Client: The target is the histidine-containing phosphotransfer protein from Citrus.

Target sequence: MEALRQQISAMRQSFFDEDILDTHIFQLEQVEHISDPSLFEDFVNVYLRDSTKTLAIIEEEIANNPVNYMDLDKYFHQLKSSSNCIGANKVVNEAKKAIELCKEENLEAAKASFEKMKVEHTTLKTKLQAYLEVK

Starting minibinder: SSVFAEVLRAVQAAIDRGDENVRDDVLRILEEFEPEYPGSEEGSYLRFLIELLERKNNPERVLDVLEFLVAREAQ

Predicted complex (target, then binder):
Amino acid sequence: MEALRQQISAMRQSFFDEDILDTHIFQLEQVEHISDPSLFEDFVNVYLRDSTKTLAIIEEEIANNPVNYMDLDKYFHQLKSSSNCIGANKVVNEAKKAIELCKEENLEAAKASFEKMKVEHTTLKTKLQAYLEVK
Amino acid sequence: SSVFAEVLRAVQAAIDRGDENVRDDVLRILEEFEPEYPGSEEGSYLRFLIELLERKNNPERVLDVLEFLVAREAQ
């Protein structure tokens, strides 16, 4: 029991130390224990499902010829907003860059930003899923 | 005032009425507000609450999250 609590605390701390998440999402754990022990897990799973779908849509849209920059802008905003809800600052920051690059119609830079965004999202997903396994 | 405060009041009223289909009443409230906030943090939370209610059929939990969100805004 004590070793597991220390592991969970260390994993939580690594999210902060690596600037992968801020404290927002973990505040839900305080509400969780009162009425529903799965609230944090449910929120994380909804985010991961929705963000994965959004990234898949962006992947398709960014490969169009010509690109519809209004559609890309919409989906980057959706990803930014949901990622901000959980405090996923690195994903938020790449989405902000991609939004500005879409406004400039700089497709090559937007594609590069999107590739970084996918890497940051994969890192986040892997760490969140590992946390859910031990929590 | 924020959308979360408005939604909280409407959801609380639906729960207090205690009609047979409280879940459906709460879901309808969330679905009325959510489309008004596309691409925003507000919309993302409303979408989460809709998904949460559909999975768990527990309107009190929706209320708990709304109270949390309203309290956080006061910070």

Consultant: Every structure and effect on binding discussed here is computed, not measured.

Client: The first trial is E41->P/E51->V/K56->L. Binder E41 hydrogen-bonds to target N84, while E51 and K56 form salt bridges with target R49 and D42. Is the variant worth pursuing?

Consultant: No, it is predicted to bind far worse, with no reliable placement on the target. Losing both bridges may contribute, as may proline's inability to keep the hydrogen bond. The starting design remains our template.

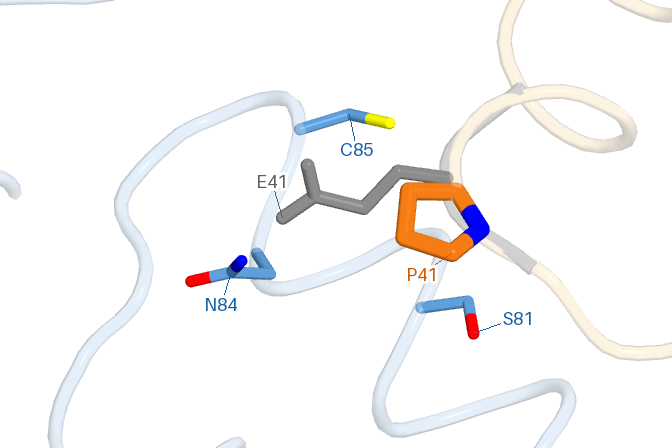
E41->P overlaid on the earlier pose, with the old side chain gray, the new one orange, and target S81, N84 and C85 blue. Each close-up shows one of several predicted models, with close polar atoms joined by dashes; the discussion ignores those that don't recur across predictions.

Client: Binder K56 pairs with target D42, R61 with target D36 and D42, and F68 rests against target Q27, L28 and V31. Will the target be bound less tightly after K56->Y/R61->Q/F68->Y?

Consultant: No, far more tightly in the prediction, so this becomes the template. The binder shifts: Y56 lies against target H33 and hydrogen-bonds to D36, and Q61 bonds to the backbone of target V31. Y68 meets target H24, I25, L28 and F43 and bonds to the C85 backbone. Binder V65 and L69 also reach target F43. Broader nonpolar burial may outweigh the lost salt bridges, though no single replacement can be credited.

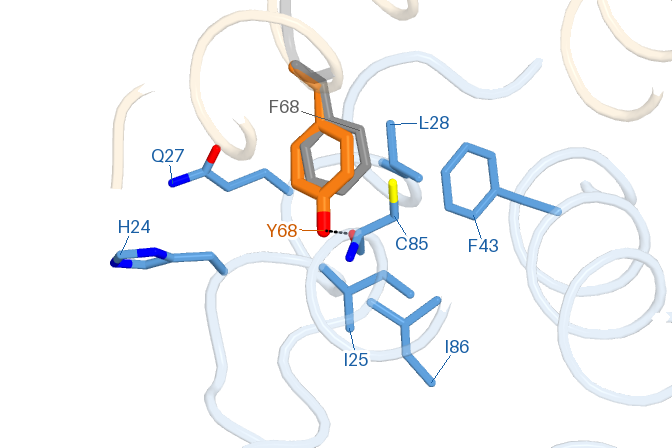
F68->Y near target H24, I25, F43 and C85, with the old binder overlaid on the new pose.

Client: Next is Q61->I/Y68->F/R72->Q. Binder Q61 and Y68 make those backbone bonds, and R72 pairs with target D22 and bonds to H24 and N84. Is this a downgrade?

Consultant: Yes, a large predicted downgrade. I61 and F68 lose their bonds to the target backbone, while Q72 keeps target N84 and C85 but loses D22 and H24. Polar contacts seem to be given up with little in return.

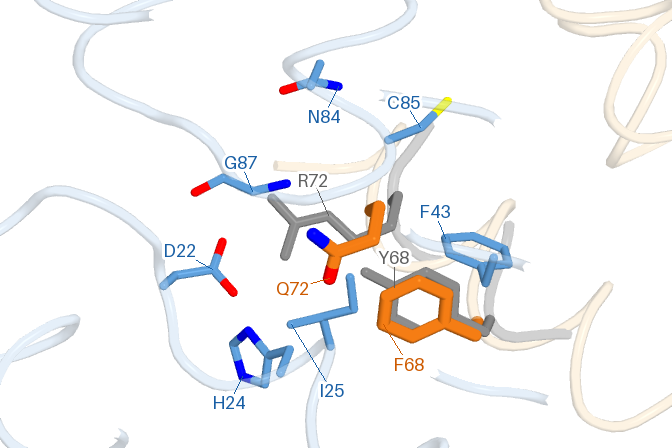
Y68->F/R72->Q near target D22, H24, N84 and C85.

Client: Binder L52 touches target L39, Y68 bonds to target C85, and L69 touches target F43 and C85. What's the likely effect of L52->I/Y68->F/L69->Y?

Consultant: A large loss in predicted binding. I52 moves to target F43 and V46, Y69 keeps the same partners, and F68 lacks the hydroxyl for the C85 bond. Binder positions 52, 61 and 65 all leave target L39, which may add to the cost.

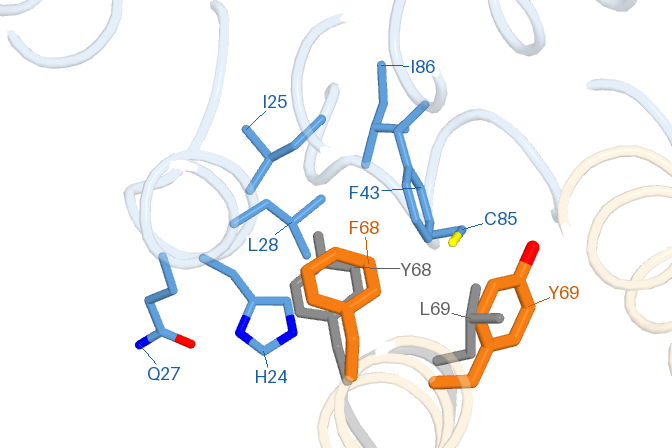
Y68->F/L69->Y near target H24, L28, F43 and C85.

Client: In the template, E41 bonds to target S81, Y56 to target D36, and R72 pairs with target D22. Is E41->Q/Y56->N/R72->N deleterious?

Consultant: Yes, it is predicted to be strongly deleterious, and no dependable complex emerges. The short asparagines may fail to cover the surface that tyrosine and arginine reach.

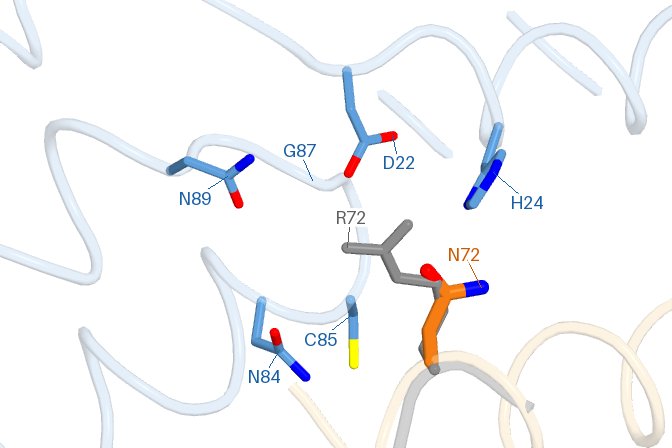
R72->N overlaid on the earlier pose, near target D22, H24 and N84.

Client: Binder S44 bonds to target R49 and D50, Y56 lies against target H33 and D36, and Q61 bonds to target V31. Is S44->T/Y56->V/Q61->H worth pursuing?

Consultant: No, its modelled binding is far worse. In a shifted pose, T44 bonds to target S81, V56 touches target D42, and H61 bonds to target D36. These contacts apparently cannot compensate for binder R55 losing its bridge to target D42 and Y68 leaving target I25 and F43.

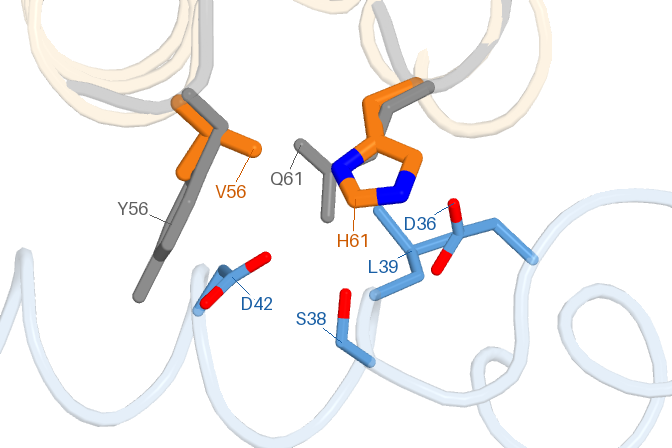
Q61->H/Y56->V near target D36, L39 and D42, with the old binder overlaid on the new pose.

Client: Binder Q61 contacts target V31 and L39, E73 has no steady partner, and Q75 only grazes target H24. Will binding be less tight after Q61->N/E73->D/Q75->E?

Consultant: Yes, it is expected to be much less tight, and the binder's position is uncertain. Asparagine may be too short to reach the target's V31 backbone, and added negative charge may suit this acidic surface poorly.

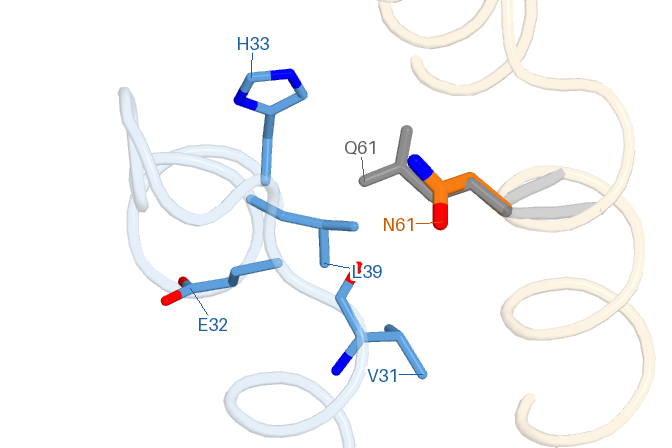
Q61->N overlaid on the earlier pose, near target V31, H33 and L39.

Client: Now Y56->Q/R72->E/E73->H. Binder Y56 contacts target H33 and D36, R72 pairs with target D22, and E73 has no lasting contact. Should we consider it a downgrade?

Consultant: Yes, a severe computed downgrade, without a trustworthy pose. Glutamate at binder 72 could be repelled by target D22, and removing the ring at 56 probably costs packing too.

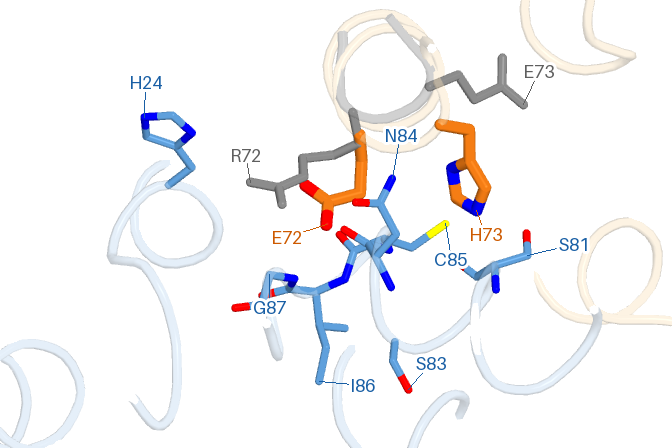
R72->E/E73->H overlaid on the earlier pose, near target H24, N84 and C85.

Client: Binder Y45 sits against target F43 and V46, L52 against target L39, and R55 pairs with target D42. What's the likely effect of Y45->L/L52->V/R55->Y?

Consultant: A large loss is predicted, with no settled binding position. Smaller side chains at 45 and 52 may leave the target's hydrophobic patch poorly covered, while tyrosine cannot supply arginine's charge.

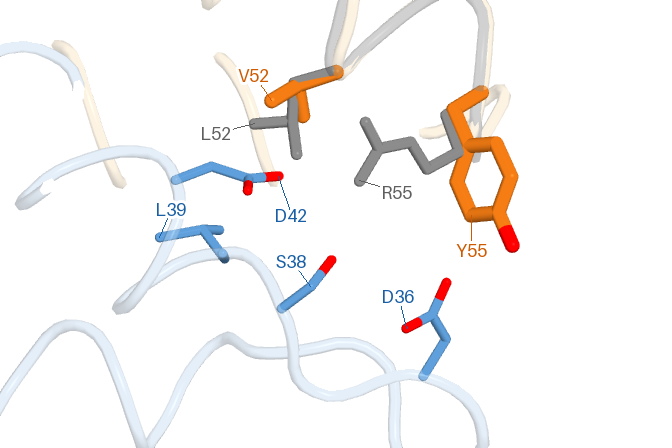
R55->Y/L52->V overlaid on the earlier pose, near target S38, L39 and D42.

Client: Binder F48 spans target L39, D42, F43 and V46, R55 pairs with that D42, and V65 touches target L39 and F43. Is F48->L/R55->E/V65->I deleterious?

Consultant: Yes, strongly so in the prediction, which gives no reliable contacts. Reversing the charge beside target D42 is a plausible cause, but this trial cannot separate it from the two hydrophobic replacements.

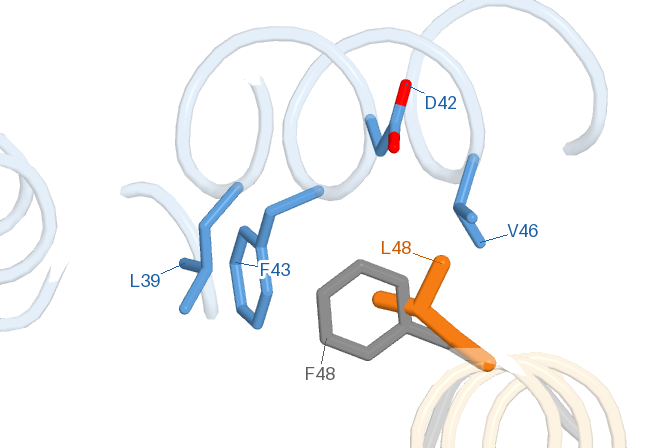
F48->L overlaid on the earlier pose, near target L39, D42, F43 and V46.

Client: Binder F48 covers that same patch, Q61 bonds to target V31, and L69 touches target F43 and C85. Is F48->M/Q61->L/L69->Q worth pursuing?

Consultant: No, it is expected to bind far worse and finds no convincing pose. Leucine at 61 cannot make a side-chain hydrogen bond, and glutamine at 69 would put a polar group against target F43. Either could matter.

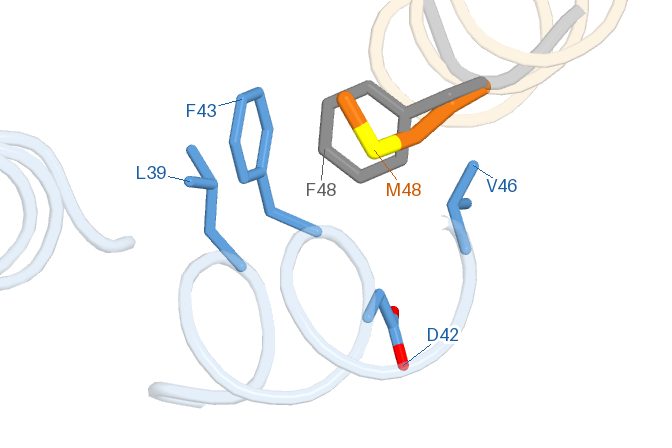
F48->M overlaid on the earlier pose, near target L39, F43 and V46.

Client: Binder E41 bonds to target S81, S44 to target R49 and D50, and Y45 to the backbone of target F43. Will binding be less tight after E41->Y/S44->H/Y45->M?

Consultant: Yes, far less tight as modelled. The pose shifts, with Y41 against target D50, S82 and C85. H44 bonds only to target D50, and M45 keeps its packing but loses the backbone bond. Added bulk and missing hydrogen bonds may both contribute.

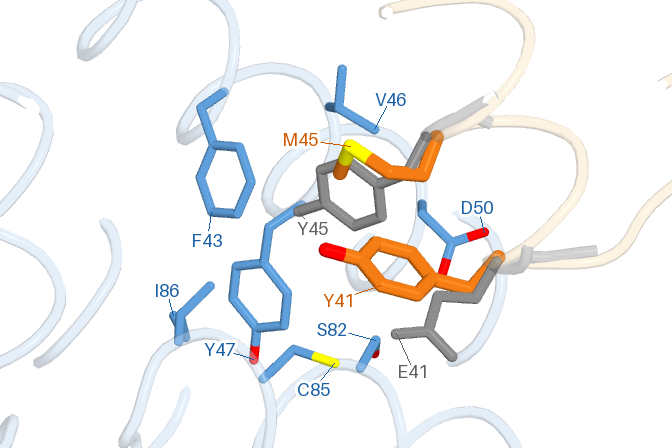
E41->Y/Y45->M near target F43, V46, D50 and S82.

Client: Next is E41->Q/Y45->I/R55->H. Binder E41 contacts target S81 and S82, Y45 target F43 and V46, and R55 target S38 and D42. Is it a downgrade from the template?

Consultant: Yes, a large predicted downgrade, with no well-defined complex. Isoleucine lacks tyrosine's reach and hydroxyl, and the shorter, mostly neutral histidine is probably a poor substitute for arginine beside an aspartate.

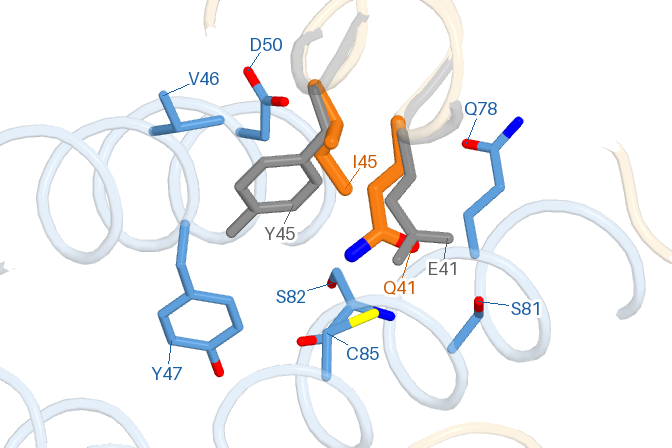
E41->Q/Y45->I overlaid on the earlier pose, near target V46, S81 and S82.

Client: Binder E41 bonds to target S81, Y56 to target D36, and V65 touches target L39 and F43. What's the likely effect of E41->T/Y56->E/V65->A?

Consultant: A large loss in computed binding. T41 bonds to the backbone of target Q78 and S82, but E56 brings negative charge close to target D36, and A65 merely brushes target L28. Repulsion and lost packing are the likelier causes.

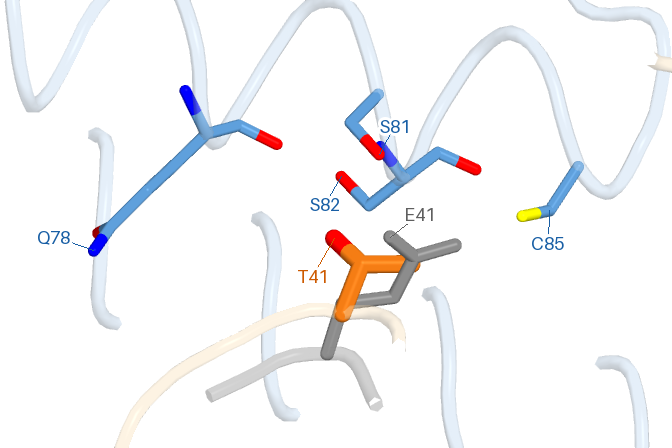
E41->T near target Q78, S81, S82 and C85.

Client: Binder Y56 contacts target H33 and D36, L69 target F43 and C85, and R72 target D22, H24, N84 and C85. Is Y56->L/L69->E/R72->A deleterious?

Consultant: Yes, highly deleterious by prediction. The binder docks differently, with L56 on target D42 and F43, E69 hardly reaching target Q27, and A72 without a steady partner. A charge at a nonpolar contact and a truncated side chain probably loosen the binder's fourth helix from the target.

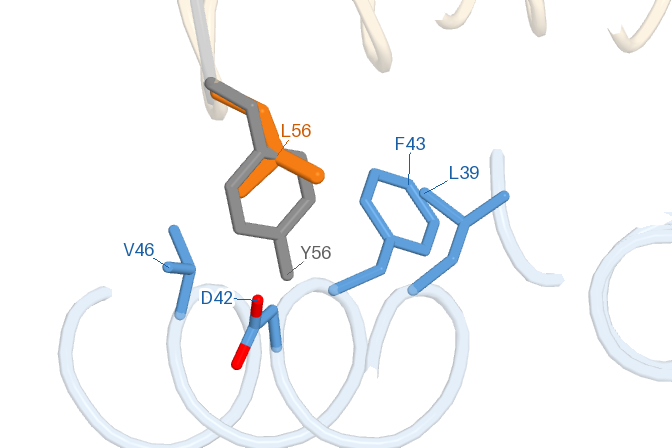
Y56->L near target D42 and F43, with the old binder overlaid on the new pose.

Client: Binder R72 stretches between target D22 and N84, E73 has no stable contact, and Q75 skims target H24. Will binding be less tight after R72->H/E73->R/Q75->M?

Consultant: Yes, the prediction is much weaker binding. In a shifted pose, H72 touches only target H24, R73 reaches target S81 and C85, and M75 finds no regular partner. The gains at 73 seem not to repay the losses at 72.

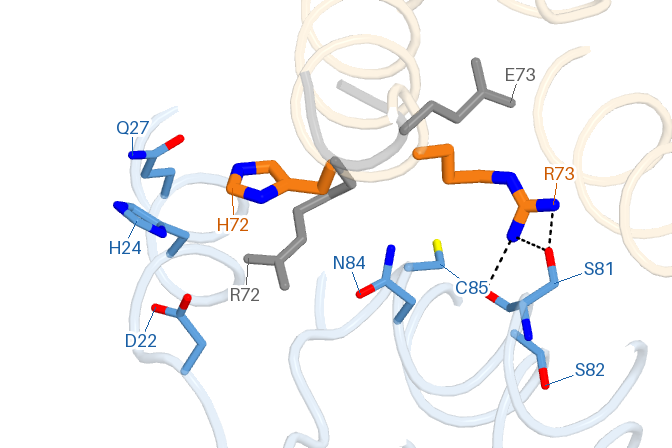
R72->H/E73->R near target D22, H24, S81 and C85.

Client: Binder E41 bonds to target S81, F48 covers target L39, D42, F43 and V46, and R72 has its salt bridge with target D22. Is E41->T/F48->L/R72->L worth pursuing?

Consultant: Yes, it is predicted to bind better and becomes the template. The pose shifts, and L72 nestles among target D22, H24, I25, C85 and I86. T41 bonds to target D50 and S82, while L48 keeps target D42 and F43. Binder F4 and E42 gain contact with target C85, and R55 pairs with target D36 instead of D42.

Leucine's packing may make up for arginine's polar network, although no replacement is isolated. Both E41->T and F48->L also appear in losing trials, so their company seems to matter.

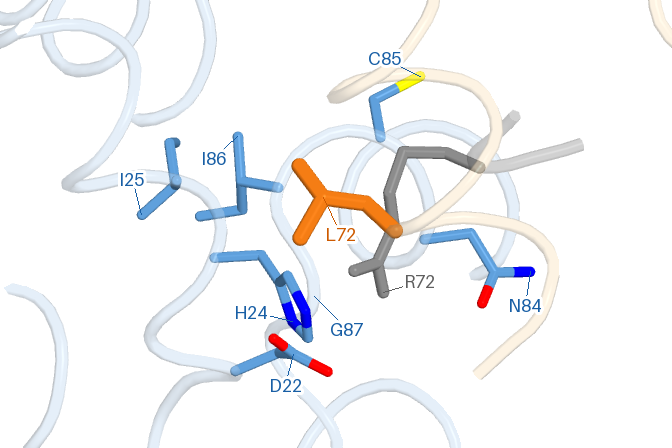
R72->L near target D22, H24, I25, C85 and I86.

Client: Which design is best overall?

Consultant: This last template, carrying E41->T/F48->L/K56->Y/R61->Q/F68->Y/R72->L. It is predicted to bind far better than the start, with a confidently modelled interface.

Final sequence: SSVFAEVLRAVQAAIDRGDENVRDDVLRILEEFEPEYPGSTEGSYLRLLIELLERYNNPEQVLDVLEYLVALEAQ

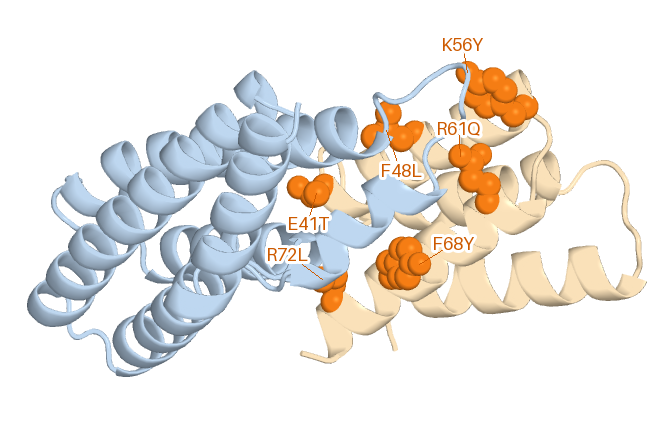
The final complex, with the target pale blue, the binder pale orange, and side chains that differ from the start as orange spheres.

Client: What does this target want from a binder?

Consultant: The predictions favor nonpolar coverage from the binder's third and fourth helices. Binder Y45, L48, V65 and L69 surround target F43, L52 covers target L39, and L72 fits beside target I25 and I86. Tyrosine is favored at binder 56, against target H33 and D36, and at 68. Y68 ends up against target Q27 and V31 without its C85 bond, so that bond appears dispensable.

Around this core, they favor small hydroxyl side chains at binder 41 and 44 near target D50, S82 and R49, arginine at 55 by the target's aspartates, and glutamine at 61 for the target's V31 backbone.

They disfavor combinations that put acidic residues at binder 55, 56, 69 or 72, remove the rings at 45 or 56, or cut 65 or 72 down to alanine. Since replacements always come in groups here, each positional preference remains an inference.